User: The target is an Imm1 family immunity protein from Streptomyces anulatus: MVVTNSVDVDRFITIISEREASDALIYHRQRAKHDGPVGLVPDHDMSAGVKDGWGYISYVDPDHELSTLAGDPQSPEYHGENCYHPAGSGVRIESFRSAIVEFLDTARRPRHVNWLQ
The starting minibinder is: NFNFDDDVGIGNFDEIPKMIKEFMKELEKEGEELISQYDEETQKKLKYLFRVFSDVILIKLEQEKDNLSDEELEELMEKYKEGLFEYLREQAN

Predicted complex (target, then binder):
Amino acid sequence: MVVTNSVDVDRFITIISEREASDALIYHRQRAKHDGPVGLVPDHDMSAGVKDGWGYISYVDPDHELSTLAGDPQSPEYHGENCYHPAGSGVRIESFRSAIVEFLDTARRPRHVNWLQ
Amino acid sequence: NFNFDDDVGIGNFDEIPKMIKEFMKELEKEGEELISQYDEETQKKLKYLFRVFSDVILIKLEQEKDNLSDEELEELMEKYKEGLFEYLREQAN
């Protein structure tokens, strides 16, 4: 799925919020790629998931260590496909949406949310 | 105009074969074991490389699943795993 605007983001969130969906992998097309043992690889990786109405994100790039969101203390833990999200790392869906929109706009790790170190 | 690619996440959620899912879990476990052997600064570099390459491996296996027998797919899995871990060891030095 190629997303170019906020309406596409809303559709994306609806898809990953369904119980049969797991994590989604998100890449920004404008970021660099580098060659590696399995071919061309994006220089970043974002994984996003929704569980019980909470949004979870993990992210890595050359400037940011692999990390999860620092979210609401009431959010449960989430065992994502490629990252464990501790209790308290989930955010409300509006903050989750806003983070994804910021990533689309900037091609950089969202700054208007907090990240665990 | 803003874009991102989530082909594996959306198109493959319920259709990822159990064999591939089990392999990715084993890959993660073995990757953690390998990475833990290095100092903290090296671990940061290797965790970055592992994450970006392992998710590409998943995408590539998903793309080949209907074109390969189970035996051929398992052989490809071992090839990708060996290639990734050899690469990580090289990058650790």
């Amino acid at each position: 799925m190629v997303v170019t605007n906020s309406v596409d983001v809303d559709r994306f969130i609806t898809i990953i919020s369904e119980r049969e969906a797991s994590d989604a992998l998100i890449y920004h097309r404008q970021r660099a790629k580098h060659d590696g043992p399995v071919g061309l690889v994006p220089d970043h990786d974002m994984s996003a998931g929704v569980k019980d109405g909470w949004g979870y994100i993990s992210y890595v790039d050359p400037d940011h260590e692999l990390s999860t969101l620092a979210g609401d203390p009431q959010s449960p833990e989430y065992h994502g496909e490629n990252c464990y999200h501790p209790a308290g790392s989930g955010v409300r869906i509006e903050s989750f949406r806003s983070a994804i929109v910021e990533f689309l706009d900037t091609a950089r790790r969202p700054r208007h949310v907090n990240w665990l170190q | 105009n803003f874009n991102f690619d989530d082909d594996v996440g959306i198109g493959n959620f319920d259709e990822i074969p159990k064999m591939i899912k089990e392999f990715m879990k084993e890959l993660e476990k073995e990757g953690e074991e390998l990475i833990s052997q290095y100092d903290e600064e090296t671990q940061k570099k290797l965790k970055y490389l592992f994450r970006v390459f392992s998710d590409v491996i998943l995408i590539k296996l998903e793309q080949e699943k209907d074109n390969l027998s189970d035996e051929e797919l398992e052989e490809l899995m071992e090839k990708y795993k060996e290639g990734l871990f050899e690469y990580l060891r090289e990058q650790a030095n």
Where do they meet?

Model: The binder's second helix lies across target Val38, Val41, Asp45 and their neighbours, while its short strand runs beside target Leu25. Every structure and outcome here is computed, and none is measured. Each candidate is compared with the baseline, the best design so far.

User: Binder Phe2, in the opening loop, has no lasting target contact. Any binding penalty from Phe2 to Tyr?

Model: None is predicted, and no bonus either. Tyrosine also stays free of the target, although binder Tyr48 gains a hydrogen bond to target His34. The baseline stands.

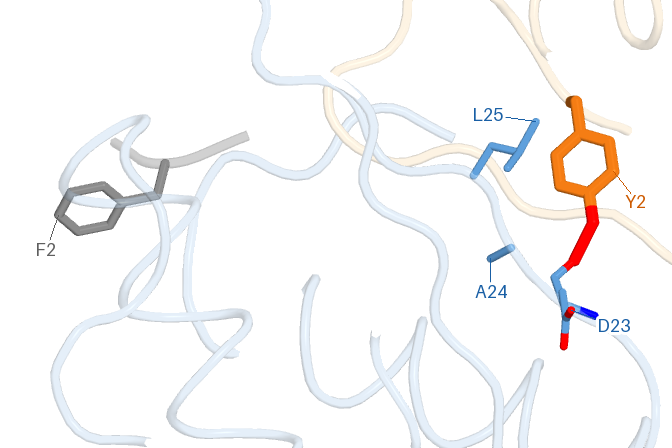
Phe2 to Tyr with target Asp23, Ala24 and Leu25; the old side chain is gray, the new one orange and target residues blue. Throughout, dashed lines are the polar contacts of just the one model drawn; the discussion ignores those that don't recur across predictions.

User: Binder Asn3, next along, is also unengaged. Could Asn3 to Val weaken the interaction?

Model: Unlikely; predicted binding stays similar. Valine rests against target Met1, apparently too small a gain to matter.

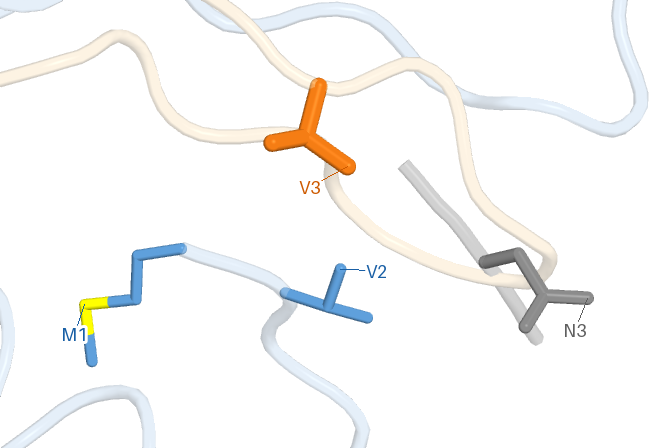
Asn3 to Val with target Met1 and Val2.

User: Binder Phe13, just past the strand, lies against target Ser22 and Asp23. Would Phe13 to Leu disrupt binding?

Model: No, it looks undisturbed in the model. Leucine contacts target Asp23, Leu25 and Glu81, and its backbone hydrogen-bonds to that of Asp23. Binder Glu15 also gains a salt bridge to target Arg19. Either hydrophobic side chain seems to serve, and Phe13 stays.

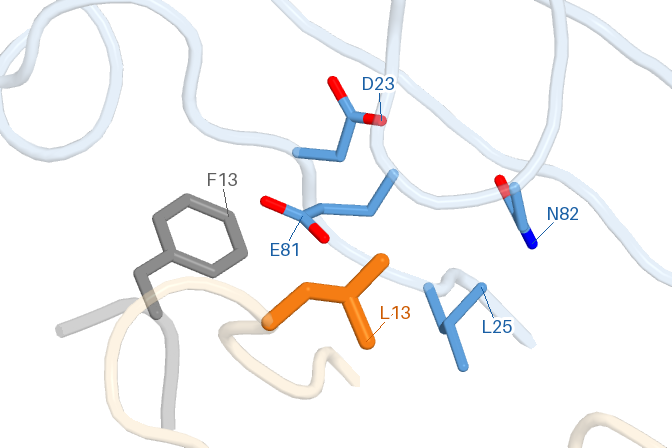
Phe13 to Leu with target Asp23, Leu25, Glu81 and Asn82.

User: Binder Asp14, in the same loop, only grazes target Glu20 and Ala21. What consequence does Asp14 to Val have?

Model: Predicted binding is essentially unchanged. Valine leans on target Arg19 and binder Ile16 reaches target Glu81, but binder Phe13 loses target Asp23, so gains and losses may cancel.

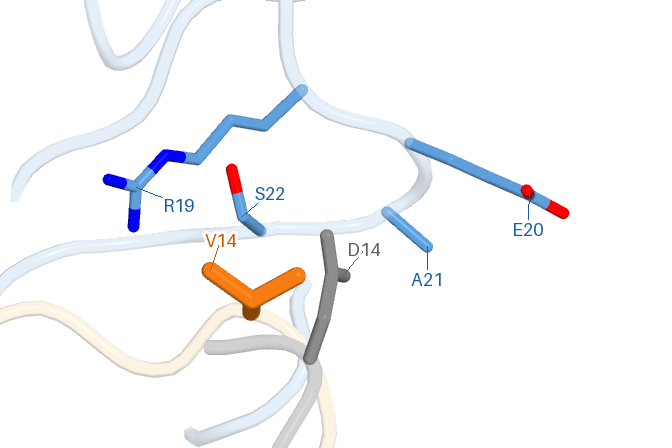
Asp14 to Val with target Arg19, Glu20, Ala21 and Ser22.

User: Back at the unengaged binder Phe2, is there a penalty for Phe2 to Met?

Model: Neither a penalty nor a bonus is expected. Like tyrosine, the flexible methionine finds no stable partner.

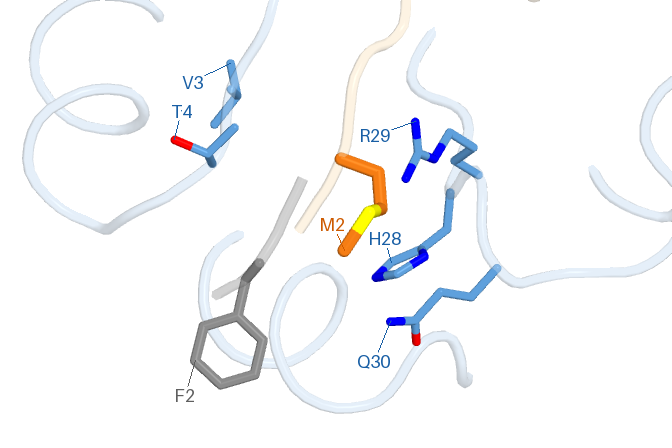
Phe2 to Met with target Val3, Thr4, His28 and Arg29.

User: Binder Asp6, also in the opening loop, holds no steady contact. Could Asp6 to Val weaken binding?

Model: Probably not; it should stay similar. Valine merely brushes target Val3, likely burying little surface.

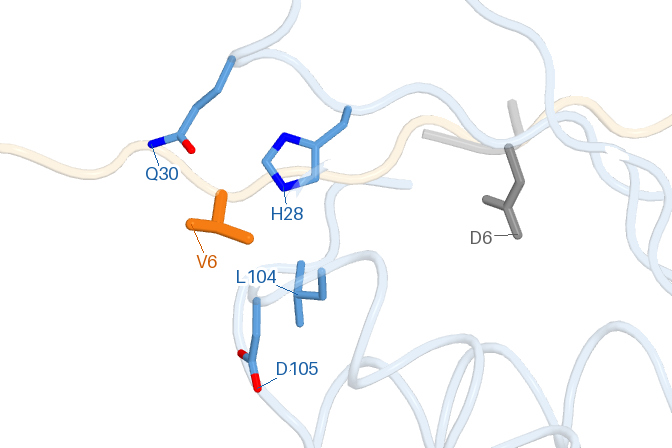
Asp6 to Val with target His28, Gln30, Leu104 and Asp105.

User: Binder Ile57, in the second helix, sits against target Val38. Would Ile57 to Val disrupt binding?

Model: No, modelled binding holds. Valine still reaches target Val38, so isoleucine's extra carbon seems dispensable. Binder Asp7 picks up target Thr4, but the baseline stays.

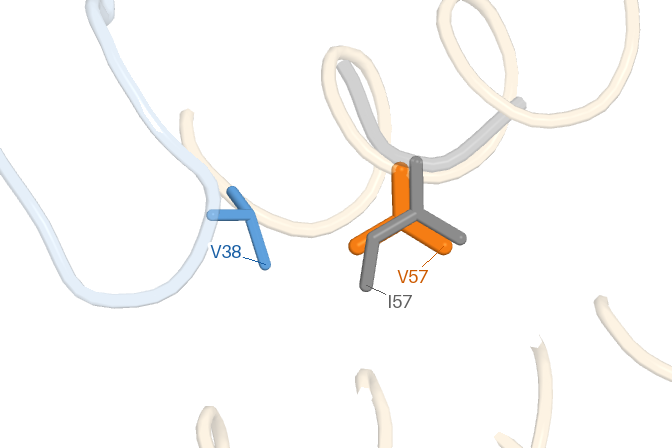
Ile57 to Val with target Val38.

User: What does Asn3 to Met do, given that binder Asn3 has no regular partner?

Model: It leaves predicted binding about the same. Methionine makes no lasting contact, and as with valine, hydrophobicity alone seems to bring nothing here.

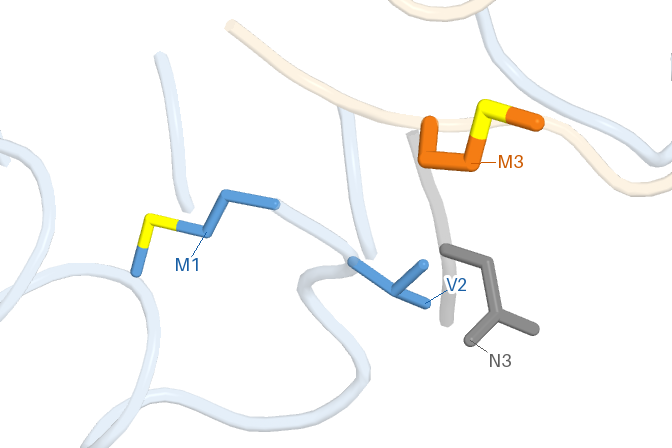
Asn3 to Met with target Met1 and Val2.

User: Binder Ile10, in the strand, touches target Phe12. Any penalty from Ile10 to Leu?

Model: None is computed, nor any bonus. Leucine keeps target Phe12 and adds Ala24, suggesting that both isomers cover this nonpolar spot comparably.

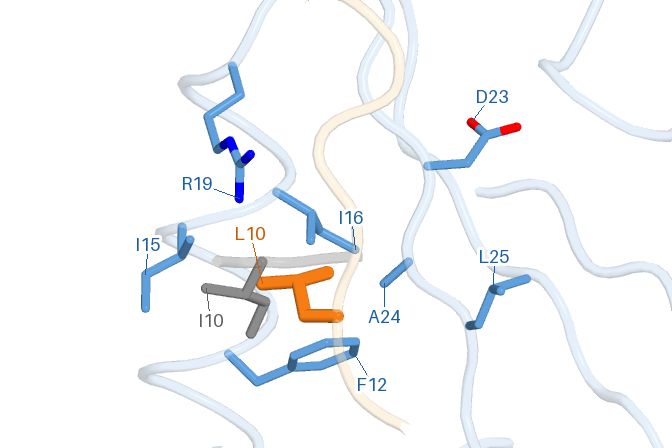
Ile10 to Leu with target Phe12, Ile15, Ile16 and Ala24.

User: Binder Met77, in the third helix, is off the interface. Could Met77 to Gln weaken the interaction?

Model: Unlikely; the prediction barely moves, and glutamine stays clear too. The bond from binder Tyr48 to target His34 appears again, as it does with several unrelated replacements, so it probably says little about any of them.

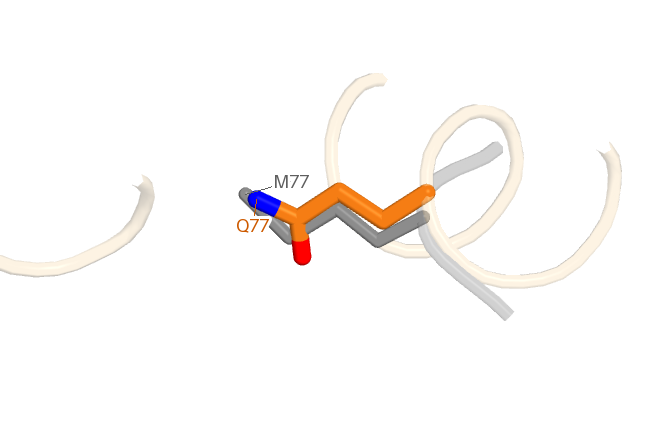
Met77 to Gln, with no target residue close enough to draw.

User: Binder Asn12, in the strand, makes no steady contact. Would Asn12 to Ile disrupt binding?

Model: No, it enhances predicted binding, and this candidate becomes the baseline. Isoleucine settles against target Phe12 and Ile15. It probably buries a hydrophobic patch that polar asparagine leaves unused, and its branched side chain suits a strand. Binder Asp7 and Ile16 also reach target Thr4 and Glu81, respectively.

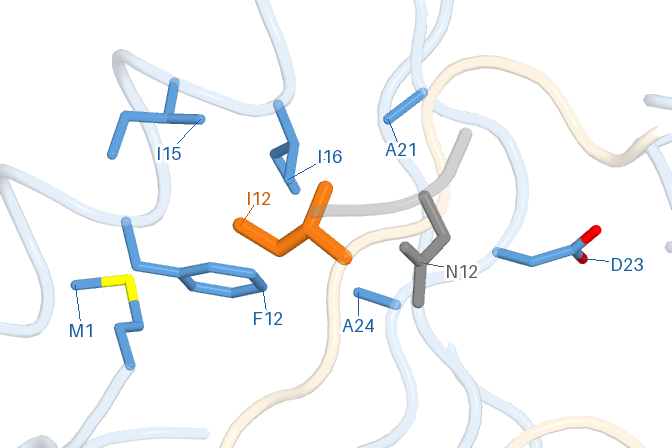
Asn12 to Ile with target Met1, Phe12, Ile15 and Ile16.

User: Binder Gly11, beside it, hydrogen-bonds to target Leu25, backbone to backbone. What consequence does Gly11 to Tyr have?

Model: Predicted binding becomes stronger, so Tyr11 joins Ile12 in the baseline. The backbone bond persists, yet the ring adds no steady contact of its own. Tyrosine favors strands more than flexible glycine does, so it may steady the pairing. Elsewhere, binder Phe2 gains target Tyr27 and binder Phe13 gains target Glu81 and Asn82, while some packing is lost, including binder Arg51 against target Val60.

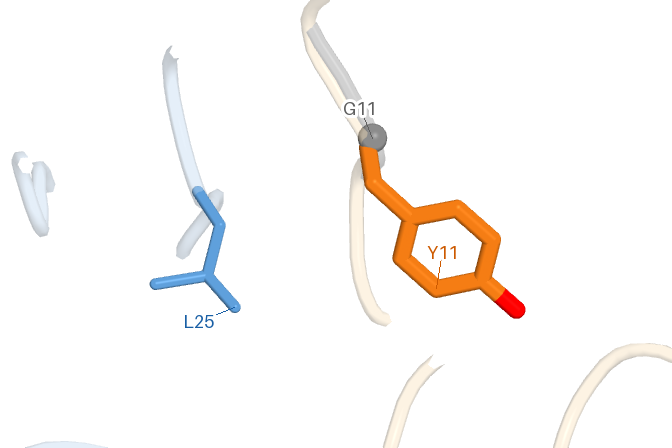
Gly11 to Tyr with target Leu25.

User: Binder Asp14 now forms a salt bridge with target Arg19. Is there a penalty for Asp14 to Tyr?

Model: None is predicted, and no bonus. Tyrosine gives up the bridge and only skims target Ile15 and Glu81. The charge pair seems to contribute little, perhaps because water competes for it. Asp14 stays.

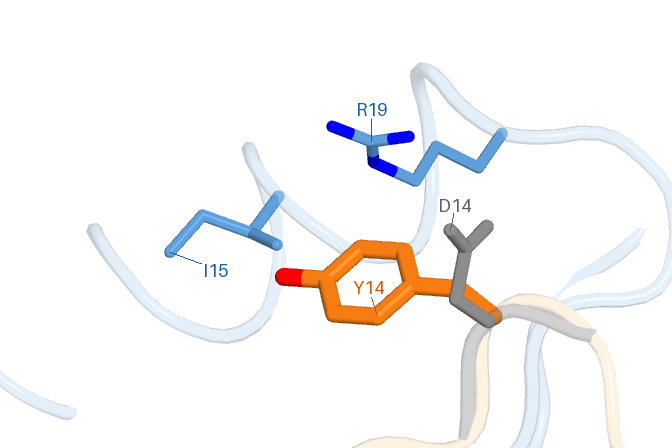
Asp14 to Tyr with target Ile15 and Arg19.

User: Binder Glu41, in the second helix, has no target partner. Could Glu41 to Lys weaken binding?

Model: Unlikely; it is expected to stay similar. Lysine is probably too distant for the reversed charge to matter, and a contact regained between binder Phe53 and target Val38 makes no clear difference.

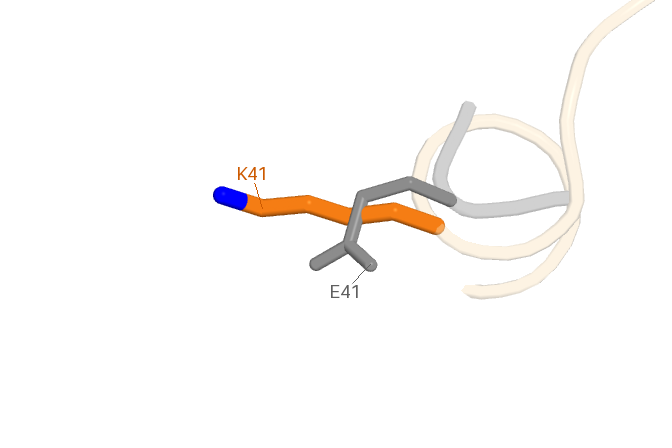
Glu41 to Lys, with no target residue close enough to draw.

User: Binder Lys25, in the first helix, is likewise free of the target. Would Lys25 to Glu disrupt binding?

Model: No, predicted binding looks undisturbed. Glutamate makes no contact either, so the target seems indifferent to this charge.

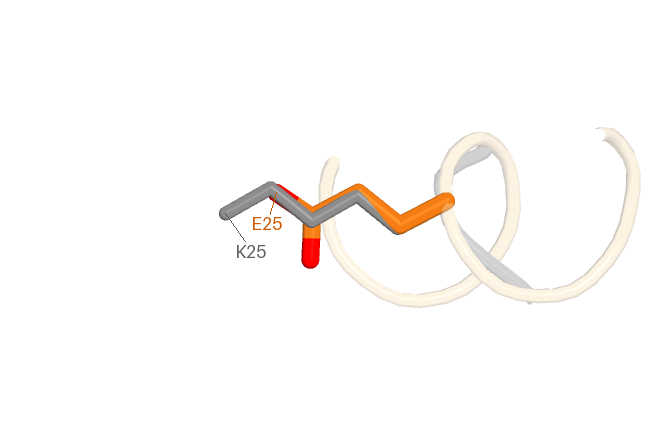
Lys25 to Glu, with no target residue close enough to draw.

User: Binder Tyr11 holds the backbone bond to target Leu25. What follows from Tyr11 to Pro?

Model: Binding becomes weaker in the prediction, and Tyr11 stays. Proline keeps a backbone bond to target Leu25 and even presses against Leu25 and Tyr27. However, binder Phe13 loses its packing on target Asp23, and binder Leu49 loses target His34. Proline has no amide hydrogen and restricts the backbone, so it likely fits the paired strand poorly despite its added contacts.

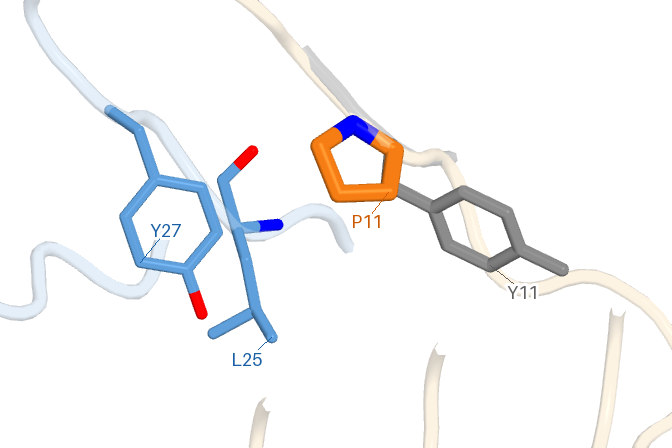
Tyr11 to Pro with target Leu25 and Tyr27.

User: Binder Glu26, in the first helix, has no lasting contact. Any penalty from Glu26 to Arg?

Model: The model shows neither penalty nor bonus. Even the long arginine does not reach the target, so the baseline stands.

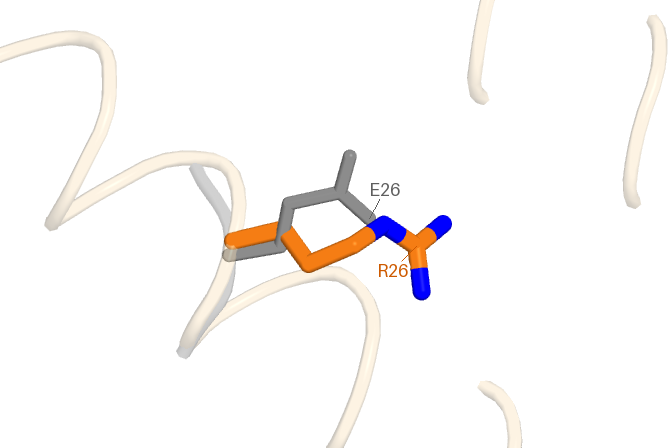
Glu26 to Arg, with no target residue close enough to draw.

User: Which design is best overall?

Model: The one carrying Asn12 to Ile and Gly11 to Tyr. It is predicted to bind far better than the start, with a confidently modelled interface. Its sequence is: NFNFDDDVGIYIFDEIPKMIKEFMKELEKEGEELISQYDEETQKKLKYLFRVFSDVILIKLEQEKDNLSDEELEELMEKYKEGLFEYLREQAN

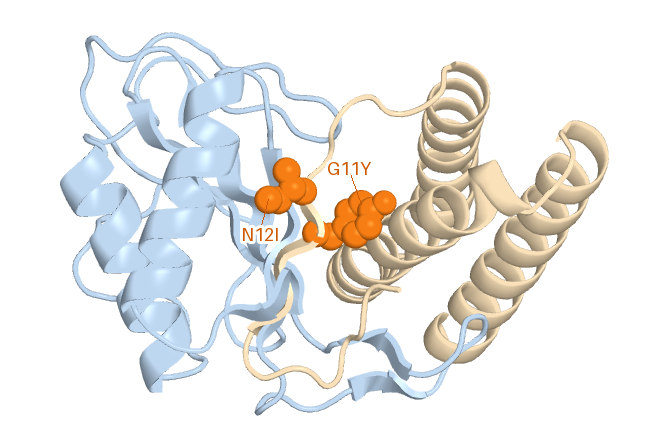
The final complex, with the target pale blue, the binder pale orange and side chains that differ from the start as orange spheres.

User: What does this target want from a binder?

Model: The predictions favor a strand that pairs with the target's own. Binder Val8 and Ile10 make backbone bonds to target Val3 and Met1, while binder Gly9, Tyr11 and Phe13 do so with target Tyr27, Leu25 and Asp23. Binder positions 10 and 12 suit aliphatic side chains facing the patch around target Phe12. Position 11 suits a strand former such as tyrosine, and position 13 takes phenylalanine or leucine.

The second helix supplies the other main surface. Binder Tyr48 hydrogen-bonds to target His34 and Asp43, and binder Val52, Phe53, Val56 and Ile57 together cover target Pro37, Val38 and Val41. Binder Lys44 and Arg51 pair with target Glu65 and Asp45. Of these, only position 57 is varied, so the aromatic, nonpolar and positive side chains describe the model without being shown to be essential.

The predictions argue against proline or glycine at binder position 11 and asparagine at 12. They give no reward for the hydrophobic replacements tried in the opening loop or at position 14, or for reversing charges away from the interface.